Designing a small protein to bind D-alanine--D-alanine ligase

A phenylalanine on a surface helix of D-alanine--D-alanine ligase marks this site. It belongs to a nonpolar patch that spans neighbouring helices and is bordered by acidic and basic side chains. The starting binder, a 65-residue miniprotein, lays a beta sheet across the patch. All structures here are models, and every effect on binding comes from a computed interface score rather than an experiment.

Target sequence: MTRVAVLKGGRSLERQVSLRSGGRVEDALERLGYDVVGIDVRGDLVRELKVVEPAVAFVALHGREGEDGTLQELLELLGIPYTGSGPSACARCWDKVLAKHLMRDAGLPTPDFYAFSEAAFRELGAADALPAIEDRLEFPIVVKPARGGSSLGIKFASSAAQVPSALIAAFSYDRKVVLERHVEGRDLAVSIVAGEALPVVEAVPNDEDFYDFEARYEIGRTTFVCPAELSAADTARAQELALDVWRLFGCRGVARIDLMRDAASGELTVLEANSVPGLTDTSLLPQAADAAGVGFDALIGRLVELALEGVTA

Starting binder sequence: FEVTEYEVEKDGNTYVIAIGKMPDDGDEELKYRVFTKNENTGRSKLEVFDEDEFDFEELLERLGE

Co-folded model of the target and the binder:
């Protein structure tokens, strides 16, 4: 009986989502006949793993440590196979500034943006450059923390008067922020497992005003449609772009790439890449898998099998 | 974390002030982050204060400095 350590919880703001993901994963792995040990990542993890001696770790830790490559560095040090991407791909996905520059340099489309640290605004004069930034990006502007997930700290600014409060909100989550041109259109998510794109999920807001990214994935405020109602050609374009990002960042096992399809032009741009996608009952990866005929238990089992096949790239 | 916004008129200028109270990374101690924008000139600044060093009335007196 293969022992799987499910790594979950942690100390970040995403603790509760991570515990929900981890709990669902544990239940699925138990149904599949694995020897399951849940580990809440908040203490001496190295010692705990040496005591547990798992054959493989399932990474269900969202947010800092679980998505920034830190946990993966520890697992590499201990020689424990694990689900999902290694440290370098996690680092590229985690920092939106790094991710957006990598995509731009590779010629992959991402919305126009500027990024600054708190110190740049406080000490280097970036605050006085805001009018020029606003003119170049044009309103609405999306202000977001450079790092983090679950849409934490993301605000729209519809006018210059709204920019100060949007920046302060983003600074509560990260000392570096991104100001990004808003793309009006359709929210798409492409999950990838083992380098193969799953059916596209579209997030459709239940009202006409959806500048609130925090509501993007909430039941009752957003309807998820999978497969997205796109032509076969548009579906293929979205999946191909997501796979280009997957390859560029060196992802493995599983990832989710978030896109916007411009309502006016139909053009696709990449918003972000997620190295540890959510696995809750409202999460997009399980919904995409289900649309492909892959039930939750089968999805979880496949991720474990991919990890056990190792990192023999 | 809460963000409070004020609009203040002083010496013929309109200022927008956004205030947030939050910890630094890894710290438990809270700090004020204050972003002030002069709507007439476009000049802005961001200031950070320890929790017990922030004084809103003193901030208002310094607008435009």
């Amino acid at each position: 009986m293969t022992r799987v350590a499910v790594l979950k919880g942690g100390r970040s703001l995403e603790r509760q989502v991570s515990l929900r993901s981890g709990g669902r994963v544990e239940d699925a792995l138990e149904r599949l006949g694995y020897d399951v040990v849940g580990i809440d990542v908040r203490g001496d993890l190295v010692r705990e793993l040496k005591v547990v001696e798992p054959a493989v770790a399932f990474v269900a830790l969202h947010g800092r440590e679980g998505e920034d490559g830190t946990l993966q560095e520890l697992l590499e040090l201990l020689g424990i196979p694990y689900t999902g991407s290694g440290p370098s791909a996690c680092a590229r996905c985690w920092d939106k500034v790094l991710a957006k520059h990598l995509m731009r340099d590779a010629g992959l489309p991402t919305p126009d943006f500027y990024a600054f640290s708190e110190a740049a605004f406080r000490e280097l004069g970036a605050a006085d450059a805001l009018p020029a930034i606003e003119d170049r990006l044009e309103f609405p502007i999306v202000v977001k923390p450079a790092r983090g997930g679950s849409s934490l700290g993301i605000k729209f600014a519809s006018s210059a008067a709204q920019v100060p409060s949007a920046l302060i909100a983003a600074f509560s989550y990260d000392r570096k922020v991104v100001l990004e041109r808003h793309v009006e259109g359709r929210d798409l998510a492409v999950s990838i497992v083992a380098g193969e794109a799953l059916p596209v999920v579209e997030a459709v807001p239940n009202d006409e005003d959806f500048y609130d990214f925090e509501a993007r994935y909430e039941i009752g405020r957003t309807t998820f449609v999978c497969p997205a109602e796109l032509s076969a050609a548009d579906t293929a374009r979205a999946q191909e772009l997501a796979l280009d990002v997957w390859r560029l960042f060196g992802c493995r096992g599983v990832a989710r790439i978030d896109l916007m399809r411009d309502a006016a032009s139909g053009e696709l741009t990449v918003l972000e890449a997620n190295s540890v996608p959510g696995l809750t009952d409202t999460s997009l990866l399980p919904q995409a898998a289900d649309a492909a005929g892959v039930g939750f238990d089968a999805l979880i089992g496949r991720l474990v099998e991919l990890a056990l096949e190792g990192v023999t790239a | 974390f809460e963000v409070t916004e004020y609009e203040v008129e002083k010496d013929g200028n309109t200022y927008v002030i956004a205030i947030g109270k939050m910890p630094d990374d890894g710290d438990e101690e809270l700090k004020y982050r204050v972003f002030t924008k002069n709507e007439n000139t476009g000049r802005s600044k961001l200031e950070v204060f320890d929790e017990d060093e922030f004084d809103f009335e003193e901030l208002l007196e310094r607008l435009g400095e």

Each variant is made from, and compared with, the best design so far, called the baseline. Replacements are always in the binder, and residues numbered above 100 belong to the target.

What does V48Y, in the binder's fourth strand, do to the complex? It is predicted to destabilize it greatly. V48 rests against the target's R122, whose long hydrocarbon stem suits a small nonpolar neighbour. The variant has no reliable modelled pose, so its contacts are unknown, but a tyrosine ring may be too bulky here.

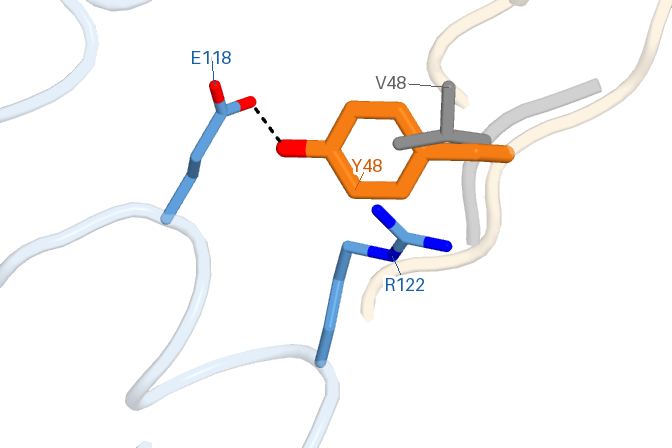
V48Y near the target's E118 and R122, with the old side chain gray, the new one orange and target residues blue. Throughout, dashed lines are the polar contacts of just the one model drawn; the description keeps to bonds found in a majority of the models.

How does F35T, in the third strand, compare? It is far inferior by the score. F35 sits in the middle of the nonpolar patch, against the target's F121, A127, L130, P164, L167 and I168. The variant cannot be placed with confidence. Threonine is short and partly polar, and probably leaves much of this surface uncovered.

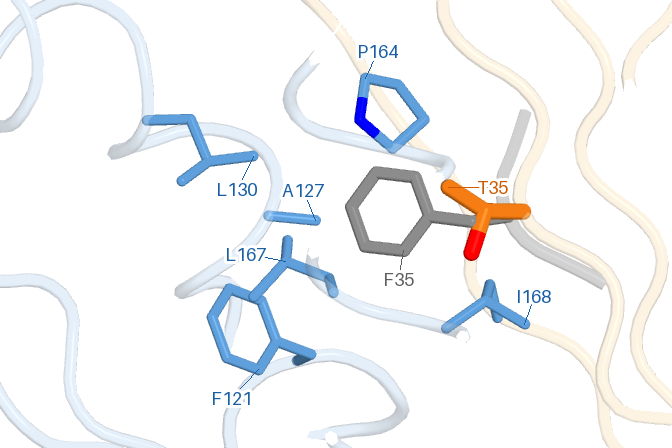
F35T laid onto the earlier design's pose, with the target's F121, A127, L130, P164, L167 and I168.

What happens with V48A? The variant is predicted to bind worse, and its pose is uncertain. Alanine probably gives up some of valine's contact with the target's R122. With a larger and a smaller side chain both scoring lower, valine's size seems well matched to the space.

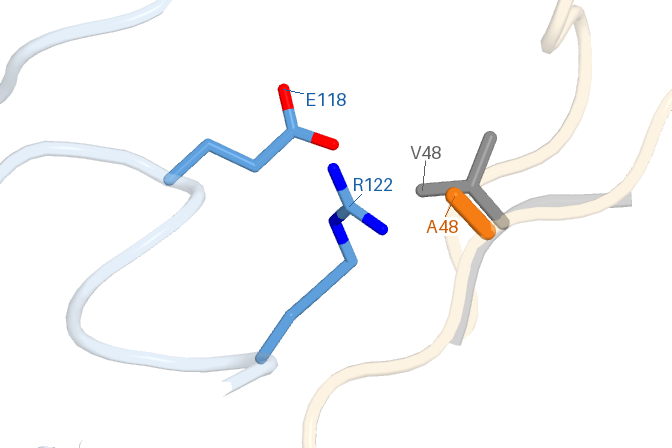
V48A beside the target's E118 and R122.

What is the effect of R33F, in the third strand? It is predicted to be deleterious. R33 lies along the target's E118 and forms a salt bridge with it. No dependable pose emerges for the variant, but phenylalanine has no charge to offer a carboxylate, which may account for the loss.

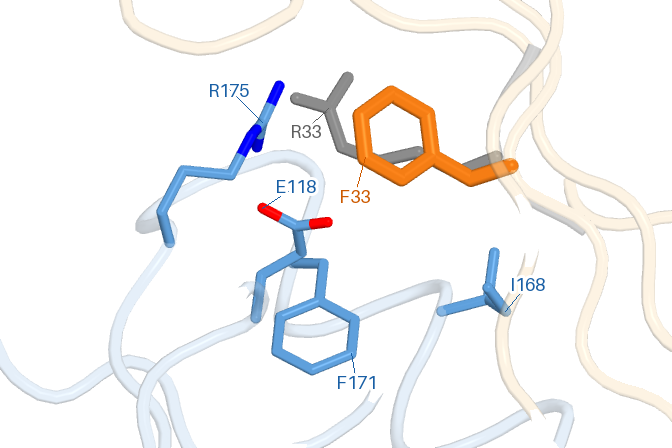
R33F with the target's E118, I168, F171 and R175.

How does K37L, further along that strand, fare? It brings a large predicted gain and becomes the baseline. K37 makes a salt bridge with the target's E134, hydrogen bonds to the backbone of A160 and touches P164. Leucine gives up both polar interactions and settles against A160 and P164.

Alanine and proline offer a nonpolar surface, and covering it with leucine may be worth more than holding a flexible, charged lysine there. A salt bridge near solvent can contribute little, because both partners must shed water to form it.

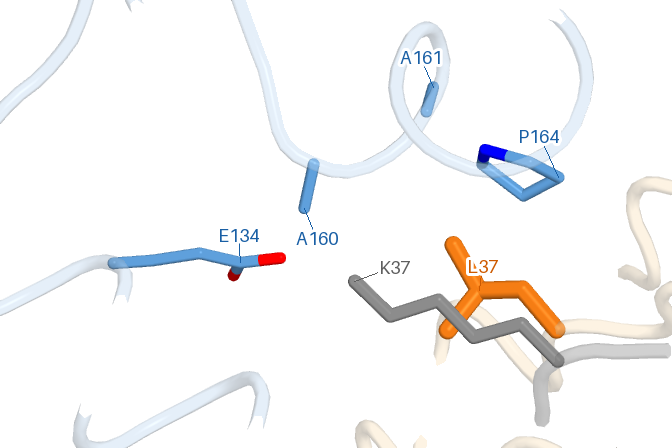
K37L with the target's E134, A160, A161 and P164.

What follows when D25E, R33K and S44D are made together? The variant is predicted to bind far worse. In the baseline, the loop residue D25 grazes the target's R175, R33 pairs with E118, and S44, in the fourth strand, hydrogen bonds to the backbone of A127. The variant's pose is unresolved. Lysine has less reach than arginine, and an aspartate at 44 could be repelled by the target's nearby D128, but the loss cannot be assigned to any one replacement.

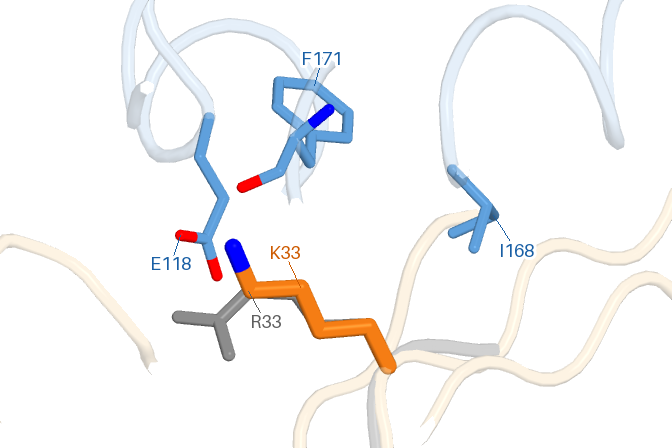
R33K laid onto the earlier design's pose, with the target's E118, I168 and F171.

How does the combination of E5D, E39S and L46V perform? It gives a large predicted loss. E5, in the first strand, only brushes the target's A161 and S165, and the loop residue E39 brushes A161. L46, in the fourth strand, is much more involved, lying against E118, F121, R122 and F171. Shortening it to valine is a plausible cause, though this is uncertain with three replacements and no trustworthy pose.

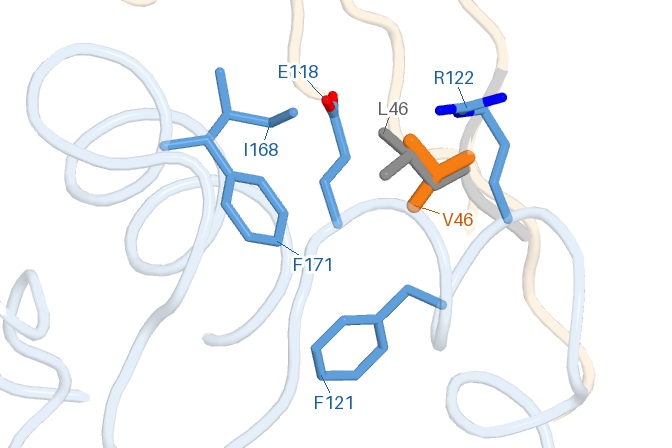
L46V with the target's E118, F121, R122, I168 and F171.

What does M22F, in the second strand, do? It is predicted to stabilize the complex and is carried forward with L37. Methionine and phenylalanine both contact the target's F171 and S172, but a rigid, flat ring may fit against the aromatic F171 better than a flexible chain does. The surroundings shift too: the binder's D25 now rests on R175 and its R33 reaches I168, while L46 loses touch with F171.

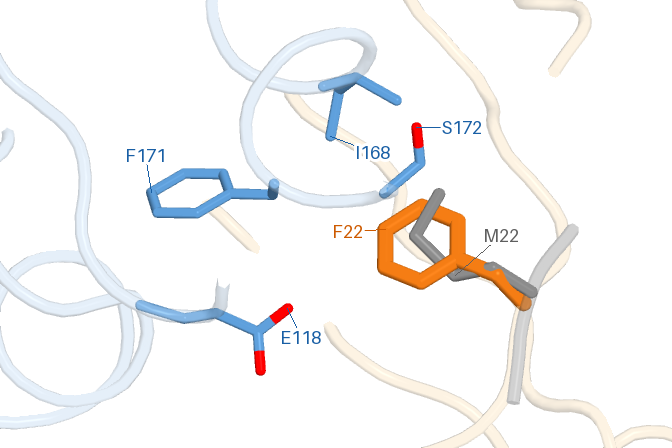
M22F with the target's E118, I168, F171 and S172.

How does R33F behave on this baseline? It is again inferior by the score, and this time there is a pose to interpret. Arginine contacts the target's E118 and I168 and forms the salt bridge with E118. Phenylalanine still touches E118 but loses both the bridge and I168. Unlike the lysine at 37, this charged side chain appears to earn its place.

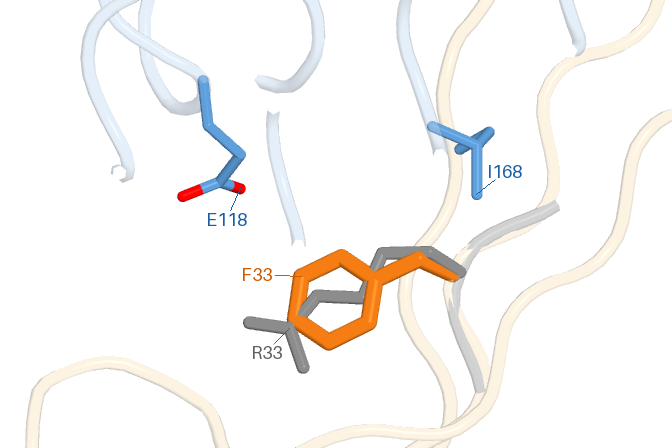
R33F with the target's E118 and I168.

What about D25E alone? It is predicted to be neutral, and the baseline keeps aspartate. D25 lies against the target's R175, whereas glutamate only skims it. The charge is unchanged, and the loop seems to tolerate either length. This suggests that D25E was not the main problem in the earlier variant with R33K and S44D, although the baseline has changed since.

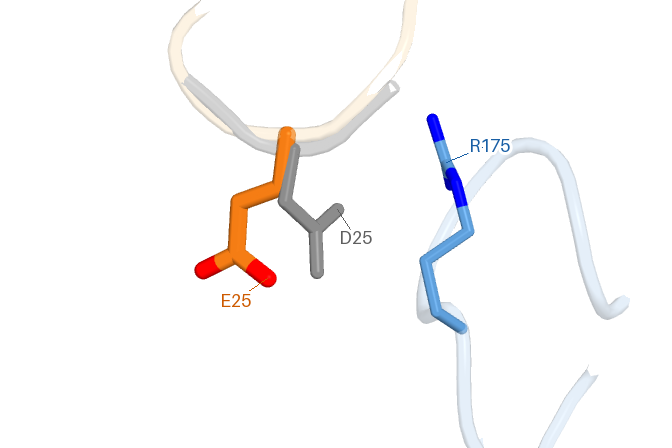
D25E beside the target's R175.

What is the result of F22L? It is predicted to be strongly deleterious. Leucine still meets the target's F171 and S172. Elsewhere, the binder's R33 loses I168, and D24 moves away from the like-charged E118, which should if anything help. These contacts do not explain so large a loss. Since phenylalanine outscores both methionine and leucine, the shape of the ring probably matters beyond simply being nonpolar.

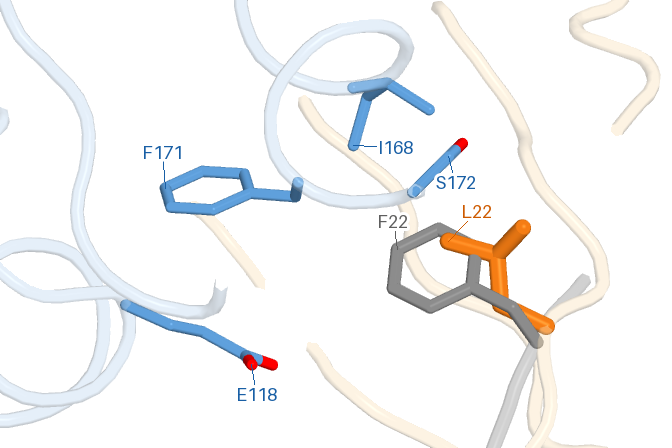
F22L with the target's E118, I168, F171 and S172.

How do F1I, A18R and F22L fare together? The variant is far inferior by the score and has no convincing pose. In the baseline, F1 at the binder's N-terminus touches the target's S172, A18 in the second strand lies against P164 and S165, and F22 meets F171 and S172. A long, charged arginine may not fit where alanine sits so near the helix. However, F22L alone already causes a large predicted loss, so little can be concluded about the other two.

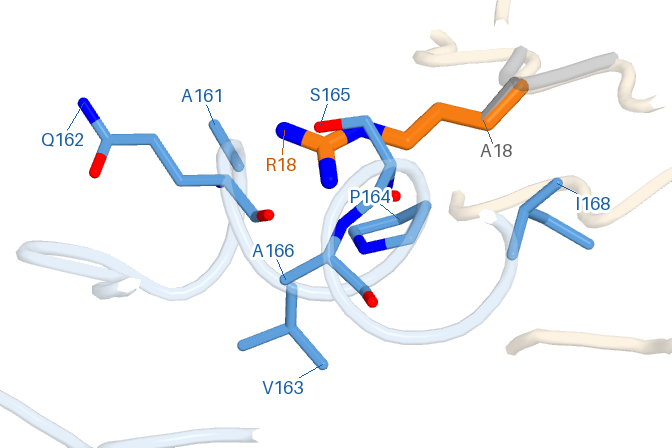
A18R laid onto the earlier design's pose, with the target's helical stretch from A161 to A166 and I168.

What comes of F1Y, R33E and L46I? Together they are predicted to destabilize the complex severely. The baseline has F1 on the target's S172, R33 on E118 and I168, and L46 on E118, F121 and R122. Where the variant sits is unclear. Glutamate at 33 would replace a salt bridge with repulsion from E118, and isoleucine branches closer to the backbone than leucine and may fit differently. The charge reversal is a likely contributor, but it is not tested alone.

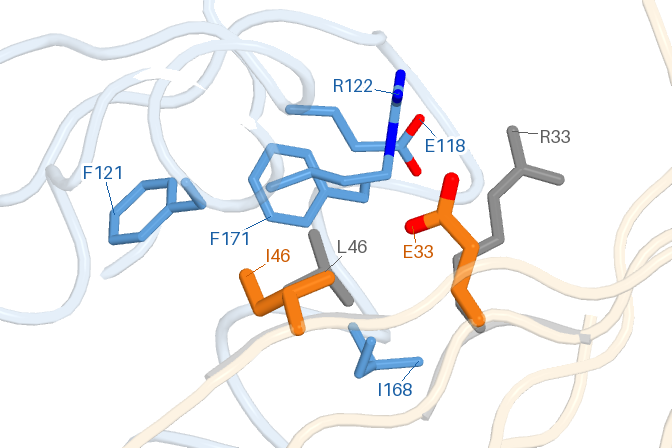
L46I and R33E laid onto the earlier design's pose, with the target's E118, F121, R122, I168 and F171.

What is the effect of combining F35L, G42N and L46Y? The variant is predicted to bind better, and all three replacements enter the baseline. Y46 keeps leucine's contacts with the target's E118, F121 and R122, adds I168 and F171, and hydrogen bonds to E118. Tyrosine suits such a border, with a ring for the nonpolar patch and a hydroxyl for the acid beside it. L35 holds P164, L167 and I168 but no longer reaches F121 or L130. In the fourth strand, G42 just grazes P131, and N42 adds only faint contact with E134 and A160.

Nearby, the binder's D24 gains a salt bridge with the target's R122, while its K31 and R33 come close to that same positive charge and R33 loses I168. Y46 is an appealing explanation for the gain, perhaps helped by a smaller neighbour at 35, but no variant separates the three.

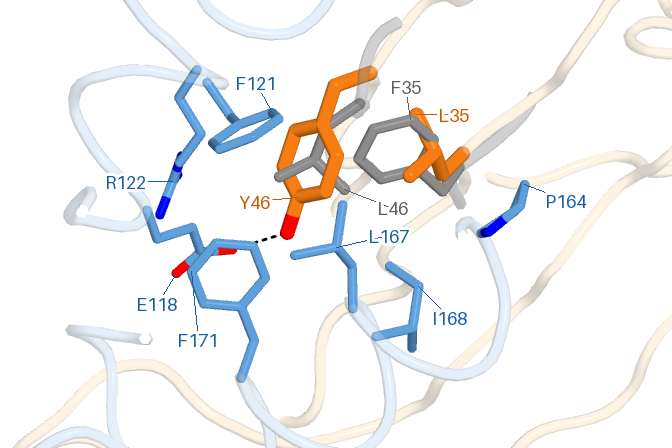
L46Y and F35L with the target's E118, F121, R122, P164, L167, I168 and F171.

What does N42Q do? The score is essentially unchanged, and asparagine stays. Both amides make only glancing contact with the target's P131, E134 and A160, so an extra methylene at this edge seems to matter little.

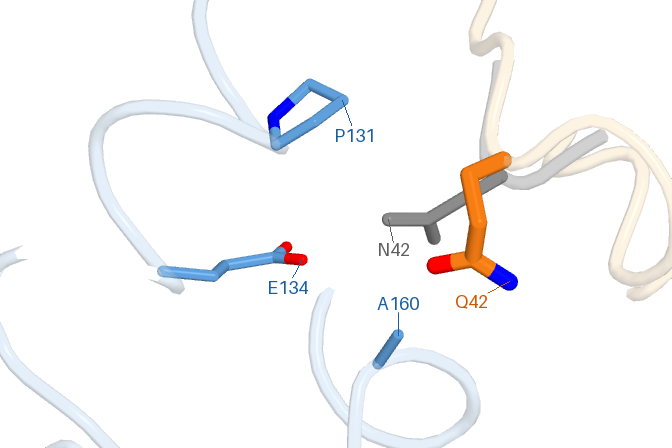
N42Q with the target's P131, E134 and A160.

How does S44Q compare? It gives a predicted loss. In this baseline, S44 only lightly touches the target's A127, D128 and L130. Glutamine presses against L130 and forms a hydrogen bond with E134, so the contacts alone do not account for the result. Confining a longer polar side chain may cost more than the new bond returns.

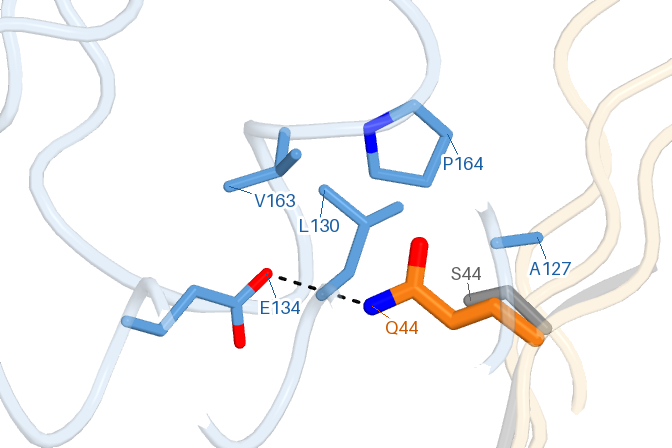
S44Q with the target's A127, L130, E134, V163 and P164.

The best design overall carries M22F, F35L, K37L, G42N and L46Y. It is far superior to the start by the score, and its interface is modelled with confidence.

Final binder sequence: FEVTEYEVEKDGNTYVIAIGKFPDDGDEELKYRVLTLNENTNRSKYEVFDEDEFDFEELLERLGE

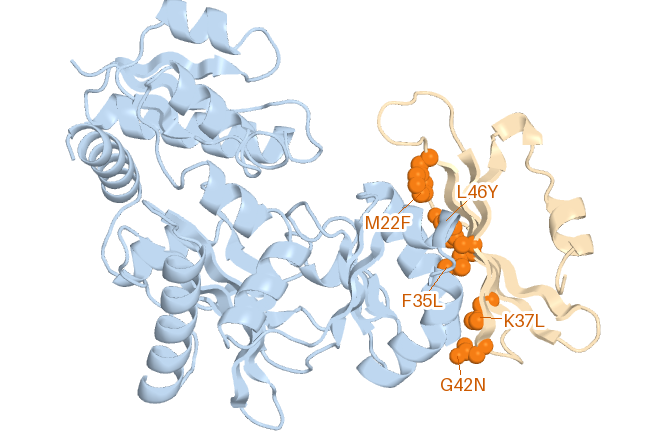
The final complex, with the target pale blue, the binder pale orange and the side chains that differ from the start as orange spheres.

Against this target, the predictions favor a nonpolar core across the binder's sheet. They prefer leucine to lysine at 37, over the target's A160 and P164, and an aromatic ring at 22, against F171 and S172. Position 35 appears to need a sizeable nonpolar side chain for P164, L167 and I168. Tyrosine at 46 bridges the target's F121, F171 and E118, though its support comes only from the combination with L35 and N42. At the rim, the predictions favor arginine at 33 for E118, valine at 48 for R122 and a small serine at 44, while 25 and 42 tolerate conservative replacements.

The predictions argue against threonine at 35, leucine at 22, phenylalanine at 33, tyrosine or alanine at 48, and glutamine at 44. Arginine at 18, lysine or glutamate at 33, aspartate at 44, and valine or isoleucine at 46 are suspect, but appear only in combined variants. An added salt bridge or hydrogen bond does not by itself ensure a predicted gain here.